# Side-chain replacements in an antibody Fv against a pyridoxamine 5'-phosphate oxidase domain protein

The target was a pyridoxamine 5'-phosphate oxidase N-terminal domain-containing protein from a Cloacimonadota bacterium.

Target sequence, possibly one domain of the protein: MFENIKQEIFSQFKEMQTVFFATCDNERPYVRPMLLLYVNDKFLVATGTEDAKTPQLKINPNFEFCYFIEKDSGHGYIRGTGRVEFIQDIQIRKHFIDKFSYIRHYWQEPEDPSYILLQLHVDSFEYMRPGEQTSEKVQL

Starting Fv sequences: VH: EVQLVESGGGLVQPGGSLRLSCAASGFTISSADIHWVRQAPGKGLEWVASIIVYYGLTSYADSVKGRFTISADTSKNTAYLQMNSLRAEDTAVYYCARFSNRAFDYWGQGTLVTVSS VL: DIQMTQSPSSLSASVGDRVTITCRASQSISNYLAWYQQKPGKAPKLLIYSASTLQSGVPSRFSGSRSGTDFTLTISSLQPEDFATYYCQQGYILPSTFGQGTKVEIK

Binder residues carry the prefix H: (heavy chain) or L: (light chain), and target residues have none. Numbering is sequential along each chain and follows no antibody scheme. All structures and binding effects here, however plausible, were computed and not measured.

The site centred on a target helix and its neighbouring strands. CDR-H2 lay against Ile92, His95 and Phe96 of the helix and reached across to Asn40, Lys42, Leu44 and Gln119. CDR-H3 touched Ile90, while CDR-L3 met Gln91, Lys94, His95, Pro110 and Glu111. Each trial was compared with the baseline, the best design up to that point.

## Trial 1: H:Ile52 to Thr and H:Leu57 to Ala

H:Ile52, which rested against Ile92 and His95, became Thr, and H:Leu57, against His95 and Phe96, became Ala. Predicted binding was far weaker, and no reliable pose emerged. Both replacements removed nonpolar surface that probably helped cover the helix, though their effects could not be separated.

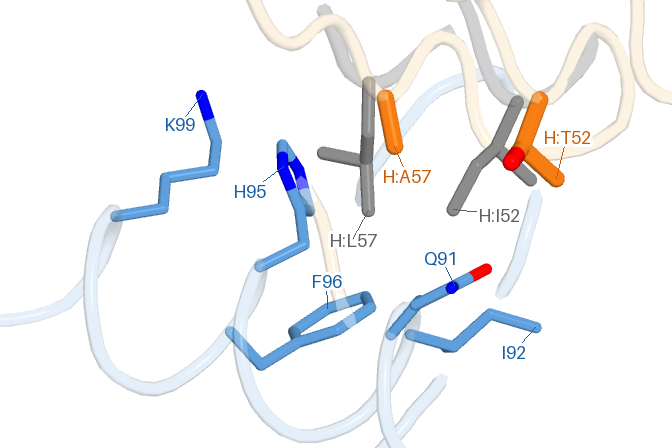
H:Ile52 to Thr and H:Leu57 to Ala, with old side chains gray, new ones orange, and target Gln91, Ile92, His95, Phe96 and Lys99 blue. The close-ups each come from a single predicted structure, whose polar contacts are dashed; the description keeps to bonds found in a majority of the models.

## Trial 2: H:Tyr54 to Phe and H:Tyr55 to Leu

Phe replaced H:Tyr54, which touched Asn40 and Lys42, and Leu replaced H:Tyr55, which sat among Lys42, Leu44, Ile92 and Phe96. Both tyrosines hydrogen-bonded to Gln119. The modelled interface deteriorated sharply, leaving the Fv without a trustworthy placement. Loss of the hydroxyls, or of the ring at H:55, may have been responsible.

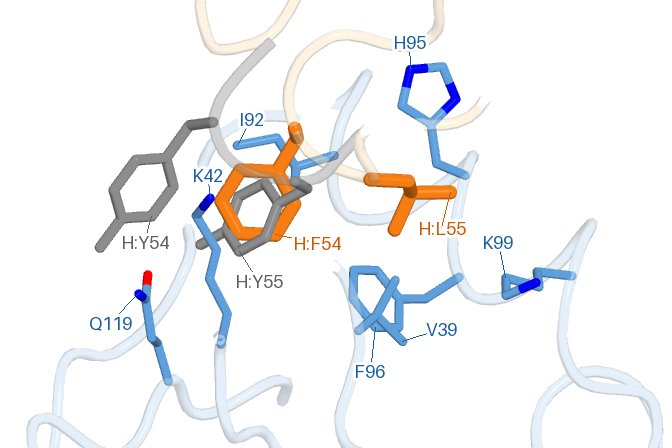
H:Tyr54 to Phe and H:Tyr55 to Leu, near target Val39, Lys42, Ile92, Phe96 and Gln119.

## Trial 3: H:Tyr54 to His and L:Ile93 to Gln

H:Tyr54, beside Lys42 and Gln119, became His, while L:Ile93, against Lys94 and Pro110, became Gln. By the model, this variant was far less likely to bind. Its pose was too uncertain for contacts to show which replacement mattered.

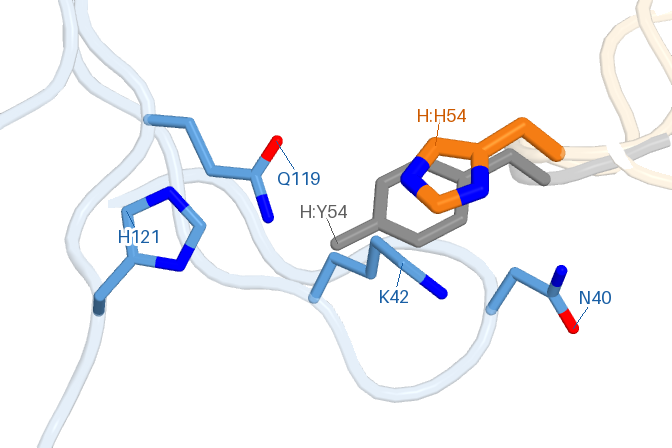
H:Tyr54 to His, with target Asn40, Lys42, Gln119 and His121.

## Trial 4: H:Tyr54 to Ser

H:Tyr54, in contact with Asn40, Lys42 and Gln119, was changed alone to Ser. Predicted binding became much weaker, again without a dependable pose. Serine keeps a hydroxyl, but presumably could neither reach Gln119 nor cover the long Lys42 side chain.

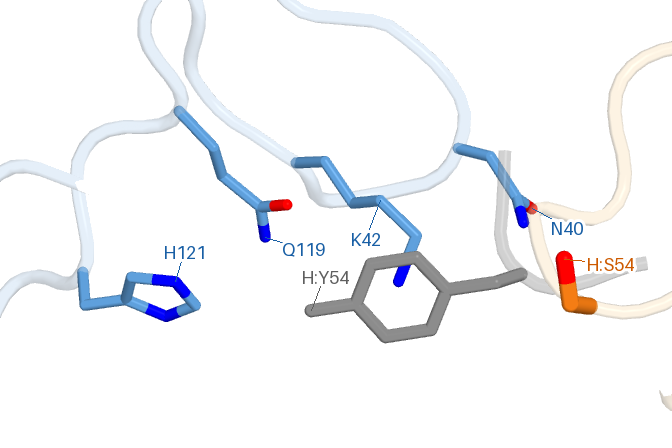
H:Tyr54 to Ser, with target Asn40, Lys42, Gln119 and His121.

## Trial 5: H:Ser50 to Tyr

H:Ser50, which only grazed His95, was enlarged to Tyr. The model found this design less likely to bind and could not place it with confidence. There may have been too little room for a ring.

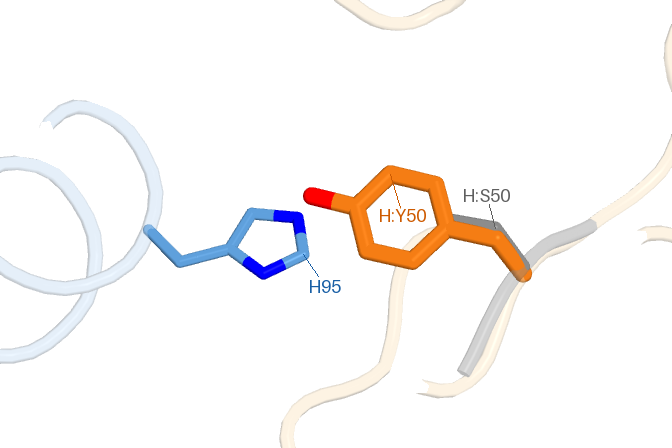
H:Ser50 to Tyr near target His95, with the variant laid onto the earlier design's pose.

## Trial 6: H:Ile52 to Leu

H:Ile52, lying against Ile92 and His95, was replaced by its isomer Leu. The modelled interface improved, and this design became the baseline. Leucine kept the same partners, and H:Tyr55 gained contact with Val39. Moving the branch point while preserving nonpolar bulk probably let the loop settle more closely.

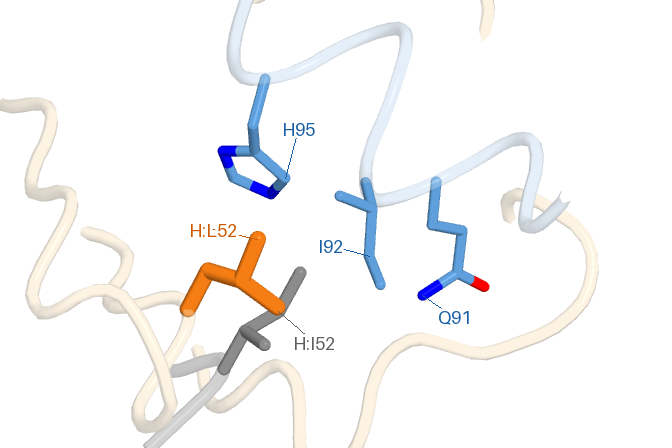
H:Ile52 to Leu, with target Gln91, Ile92 and His95.

## Trial 7: L:Gly91 to Asp

Asp replaced L:Gly91, which had no persistent contact with the target. Predicted binding was stronger, and the replacement was carried forward.

The new carboxylate formed a salt bridge with Lys94, the likely source of the gain. H:Arg102 also came against Lys94, a meeting of positive charges that the aspartate may have eased. At Lys99, a backbone hydrogen bond with H:Thr58 appeared and packing by H:Leu57 was lost.

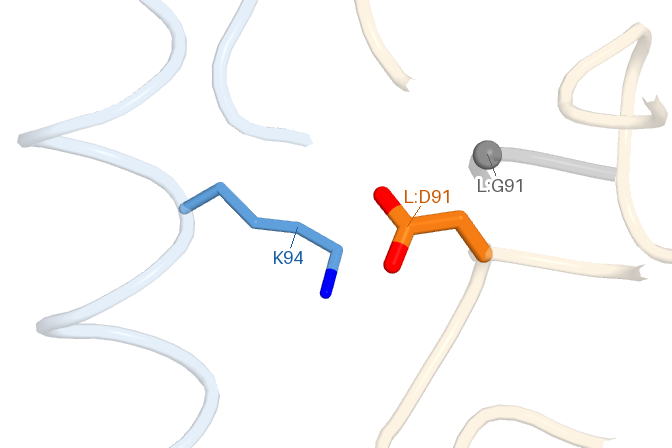
L:Gly91 to Asp, with target Lys94.

## Trial 8: H:Leu57 to Phe and H:Arg102 to Trp

H:Leu57, against Val39, His95 and Phe96, became Phe, and H:Arg102, against Lys94, became Trp. The pair made binding far less likely, by the model.

The phenylalanine added Lys99 to its partners, and the tryptophan engaged Ile90 and Gln91. However, H:Asp33 lost its packing with His95, H:Leu52 left Ile92, and H:Tyr54 lost a backbone hydrogen bond with Lys42. One or both rings may have made new contacts at the expense of more valuable ones.

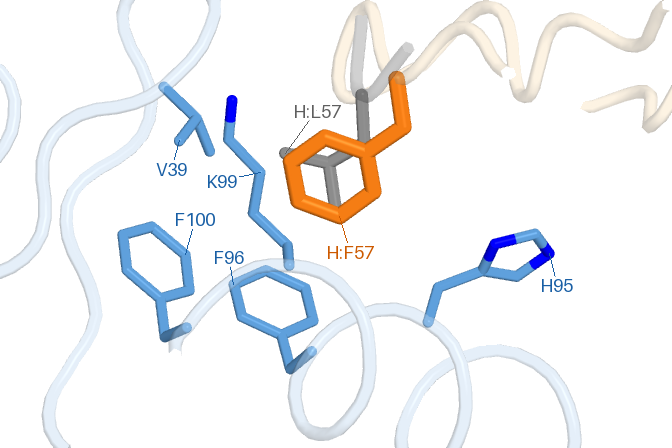
H:Leu57 to Phe, with target Val39, His95, Phe96, Lys99 and Phe100.

## Trial 9: L:Ile93 to Thr

L:Ile93, which in this baseline only brushed Lys94, became Thr. Predicted binding was essentially unchanged, so the baseline stood. Threonine touched Lys94 just as lightly, suggesting that this side chain contributed little here. H:Arg102 picked up Ile90 without evident benefit.

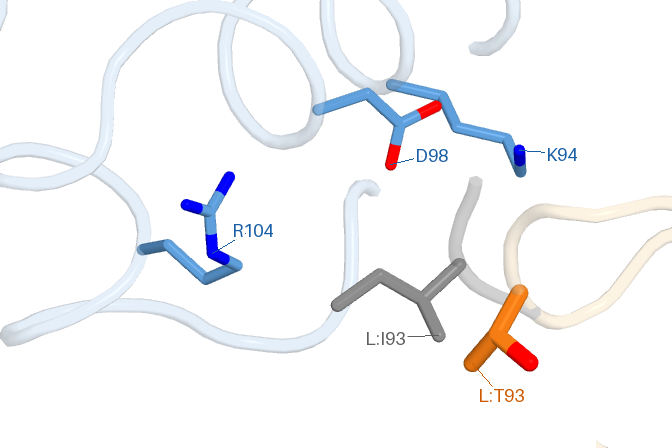
L:Ile93 to Thr, with target Lys94, Asp98 and Arg104.

## Trial 10: L:Ile93 to Val

The same L:Ile93, at the edge of Lys94, was shortened to Val. The modelled interface held steady, and the replacement was not kept. The faint contact persisted, so the missing carbon was apparently dispensable.

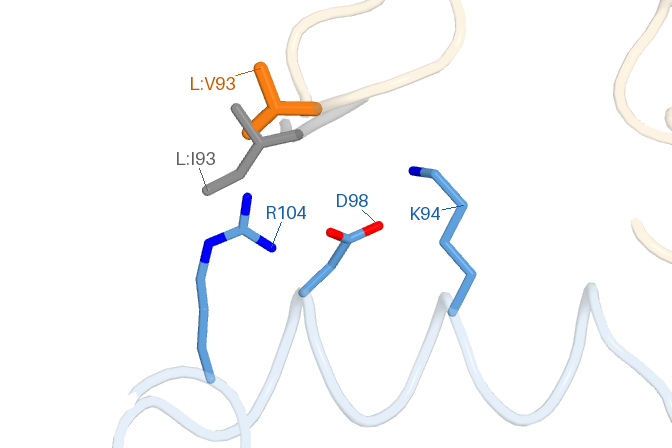
L:Ile93 to Val, with target Lys94, Asp98 and Arg104.

## Trial 11: H:Tyr54 to Ala

Ala replaced H:Tyr54, which lay along Lys42 and made backbone hydrogen bonds with it and Asn40. Weaker predicted binding followed. Alanine scarcely reached either residue, and H:Arg102 parted from Lys94, although L:Tyr32 gained Pro110. The ring probably helped hold the loop in place, which would explain how a side-chain replacement cost backbone bonds.

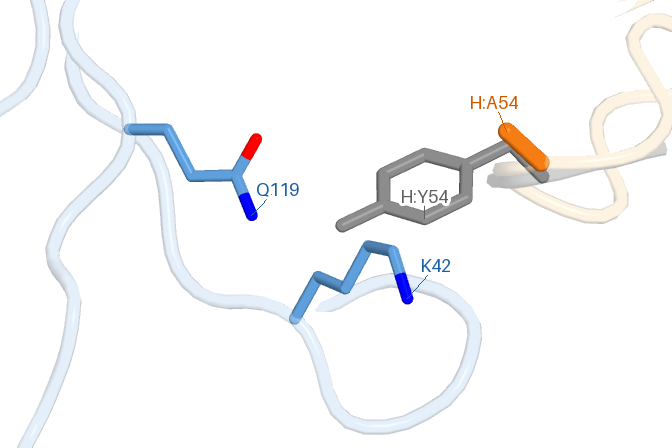
H:Tyr54 to Ala, with target Lys42 and Gln119.

## Trial 12: L:Asn31 to Asp and L:Pro95 to Ser

L:Asn31 became Asp and L:Pro95 became Ser, at positions with no lasting target contact. The design was more likely to bind, by the model, and both replacements entered the baseline.

Neither new residue engaged the target, but CDR-L3 gained contacts: L:Asp91 packed against Lys94, L:Tyr92 hydrogen-bonded to Glu109, and L:Leu94 made a backbone hydrogen bond with Asp98. The charge of H:Arg102 no longer sat close to Lys94, and the heavy chain lost backbone bonds with Lys42 and Lys99. Removing proline may have let CDR-L3 adjust, but neither replacement was tested alone.

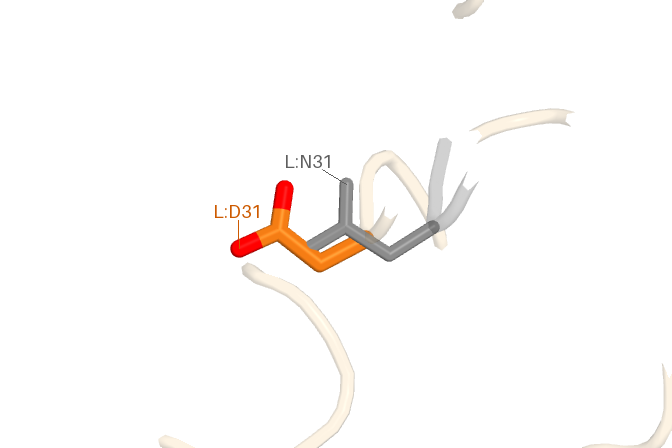
L:Asn31 to Asp, with no target residue close enough to be drawn.

## Trial 13: H:Tyr54 to Glu

H:Tyr54, then against Lys42 and hydrogen-bonded to Asn40 and Gln119, became Glu. The modelled interface deteriorated. Glutamate kept the Asn40 and Lys42 contacts but lost Gln119 and formed no salt bridge with the lysine. Backbone bonds between CDR-H3 and Gln91 also vanished, although contacts with Asp98 were added. A flexible acid seemed a poor substitute for the ring, even beside a positive charge.

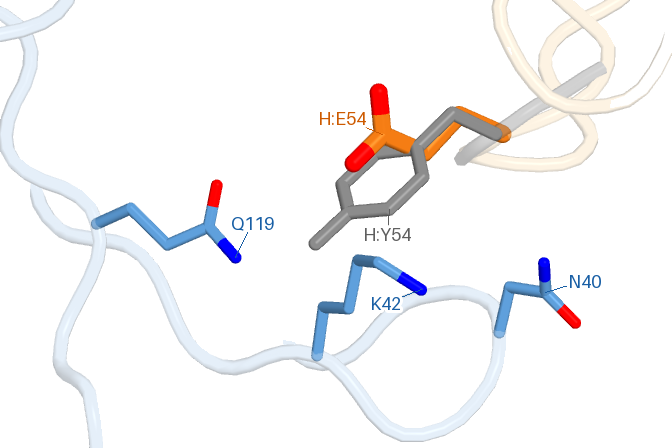
H:Tyr54 to Glu, with target Asn40, Lys42 and Gln119.

## Trial 14: L:Tyr32 to Val

Val replaced L:Tyr32, which leaned on Pro110 and Glu111 and hydrogen-bonded to the latter. Predicted binding stayed about the same, and the baseline was retained. Valine made no stable contact, so either the tyrosine contributed little or new contacts, H:Arg102 with Gln91 and L:Leu94 with Asp98, compensated.

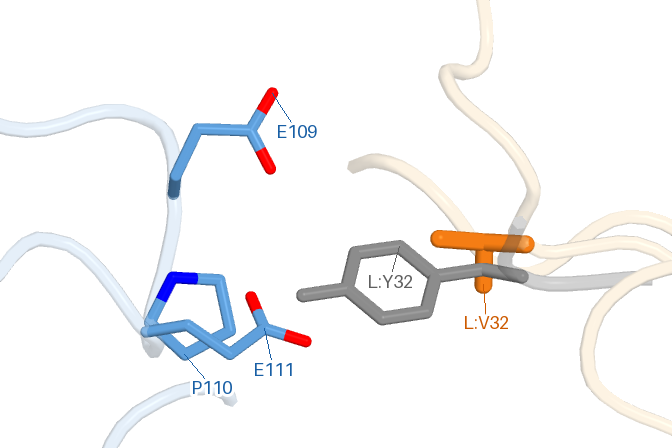
L:Tyr32 to Val, with target Glu109, Pro110 and Glu111.

## Trial 15: L:Tyr32 to Phe

Changing L:Tyr32 to Phe removed the hydroxyl from the ring beside Pro110 and Glu111. The model rated binding about equally likely, and tyrosine stayed. The new ring rested against Ile90 instead, again suggesting that the Glu111 hydrogen bond was expendable.

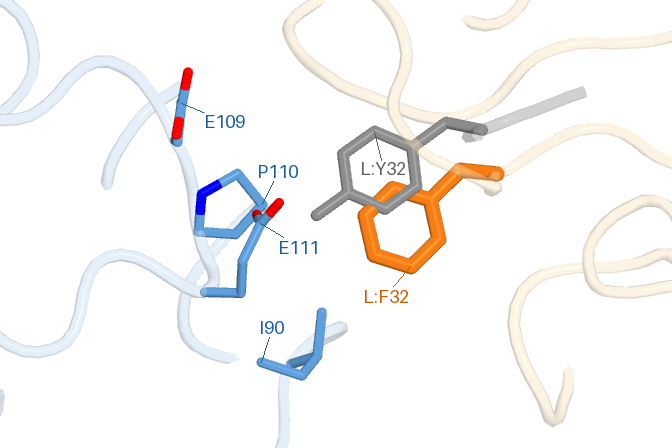
L:Tyr32 to Phe, with target Ile90, Glu109, Pro110 and Glu111.

## Trial 16: L:Ile93 to Thr

L:Ile93, now in glancing contact with Lys94, Ile97, Asp98, Arg104 and Gln108, was again changed to Thr. Predicted binding strengthened, making this the baseline.

Threonine itself only skimmed Lys94. Elsewhere, H:Ser59 hydrogen-bonded to Asp98, and backbone bonds joined H:Tyr54 to Lys42 and L:Asp91 to Lys94. CDR-H3 lost its backbone bonds with Gln91, and L:Asp91 its packing against Lys94. Because the same replacement was neutral in trial 9, the benefit was probably indirect and dependent on one or both replacements from trial 12.

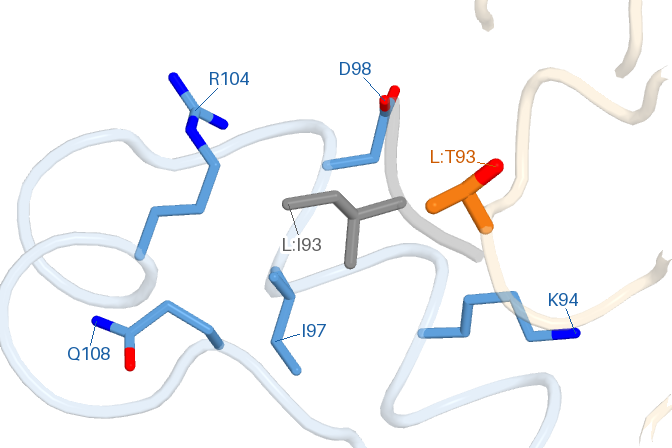
L:Ile93 to Thr, with target Lys94, Ile97, Asp98, Arg104 and Gln108.

## Trial 17: L:Thr93 to Gln

L:Thr93, lightly touching Lys94, was lengthened to Gln. The modelled interface was about as good as before, so threonine remained. Glutamine was equally peripheral, which may explain the tolerance, and a new salt bridge between H:Arg102 and Glu111 brought no clear gain.

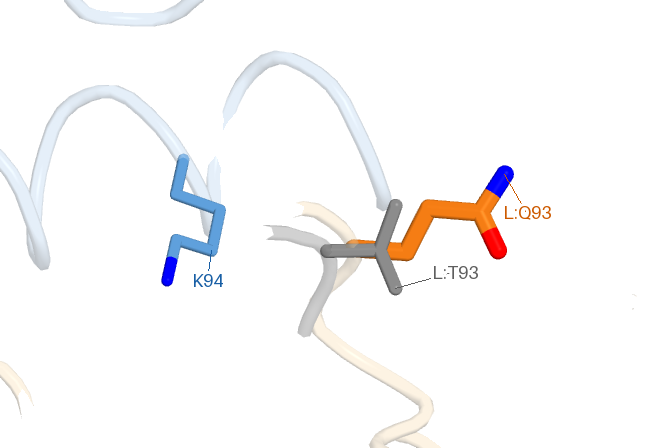
L:Thr93 to Gln, with target Lys94.

## The final design

The best design came from trial 16 and carried H:Ile52 to Leu, L:Asn31 to Asp, L:Gly91 to Asp, L:Ile93 to Thr and L:Pro95 to Ser. Its predicted binding was far stronger than that of the starting Fv, and its interface was modelled with confidence.

Final sequences: VH: EVQLVESGGGLVQPGGSLRLSCAASGFTISSADIHWVRQAPGKGLEWVASILVYYGLTSYADSVKGRFTISADTSKNTAYLQMNSLRAEDTAVYYCARFSNRAFDYWGQGTLVTVSS VL: DIQMTQSPSSLSASVGDRVTITCRASQSISDYLAWYQQKPGKAPKLLIYSASTLQSGVPSRFSGSRSGTDFTLTISSLQPEDFATYYCQQDYTLSSTFGQGTKVEIK

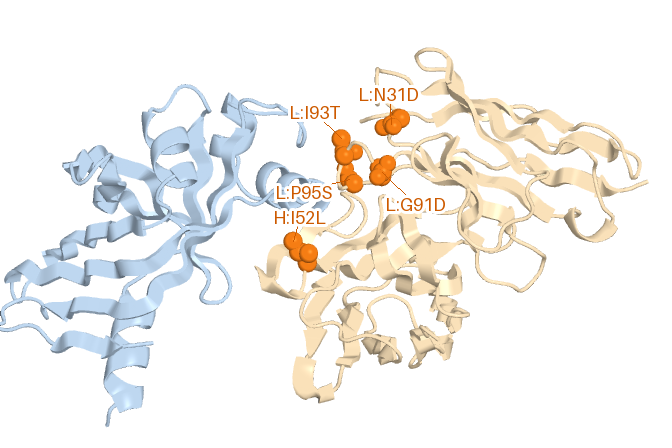
The whole final complex, with the target pale blue, the binder pale orange, and side chains that differ from the start as orange spheres.

## What this target wants from a binder

The predictions favored an interface carried by CDR-H2. Leucines at H:52 and H:57 covered the helix around Ile92, His95 and Phe96, while tyrosines at H:54 and H:55 lay against Lys42 and hydrogen-bonded to Gln119. The case for tyrosine was firmest at H:54, since H:55 and H:57 were changed only alongside other positions. Around this patch, H:Asp33 hydrogen-bonded to Gln91 and His95, and H:Ser59 to Asp98.

On the light chain, the model favored an acid at L:91 facing Lys94, flanked by L:Tyr92 at Glu109 and L:Leu94 on the helix. It also preferred L:Asp31 and L:Ser95 as a pair, and L:Thr93 once they were present. L:32 tolerated both Val and Phe.

The predictions argued against small or acidic residues at H:54, a bulky ring at H:50, shrinking H:52 and H:57 together, and combining large aromatics at H:57 and H:102.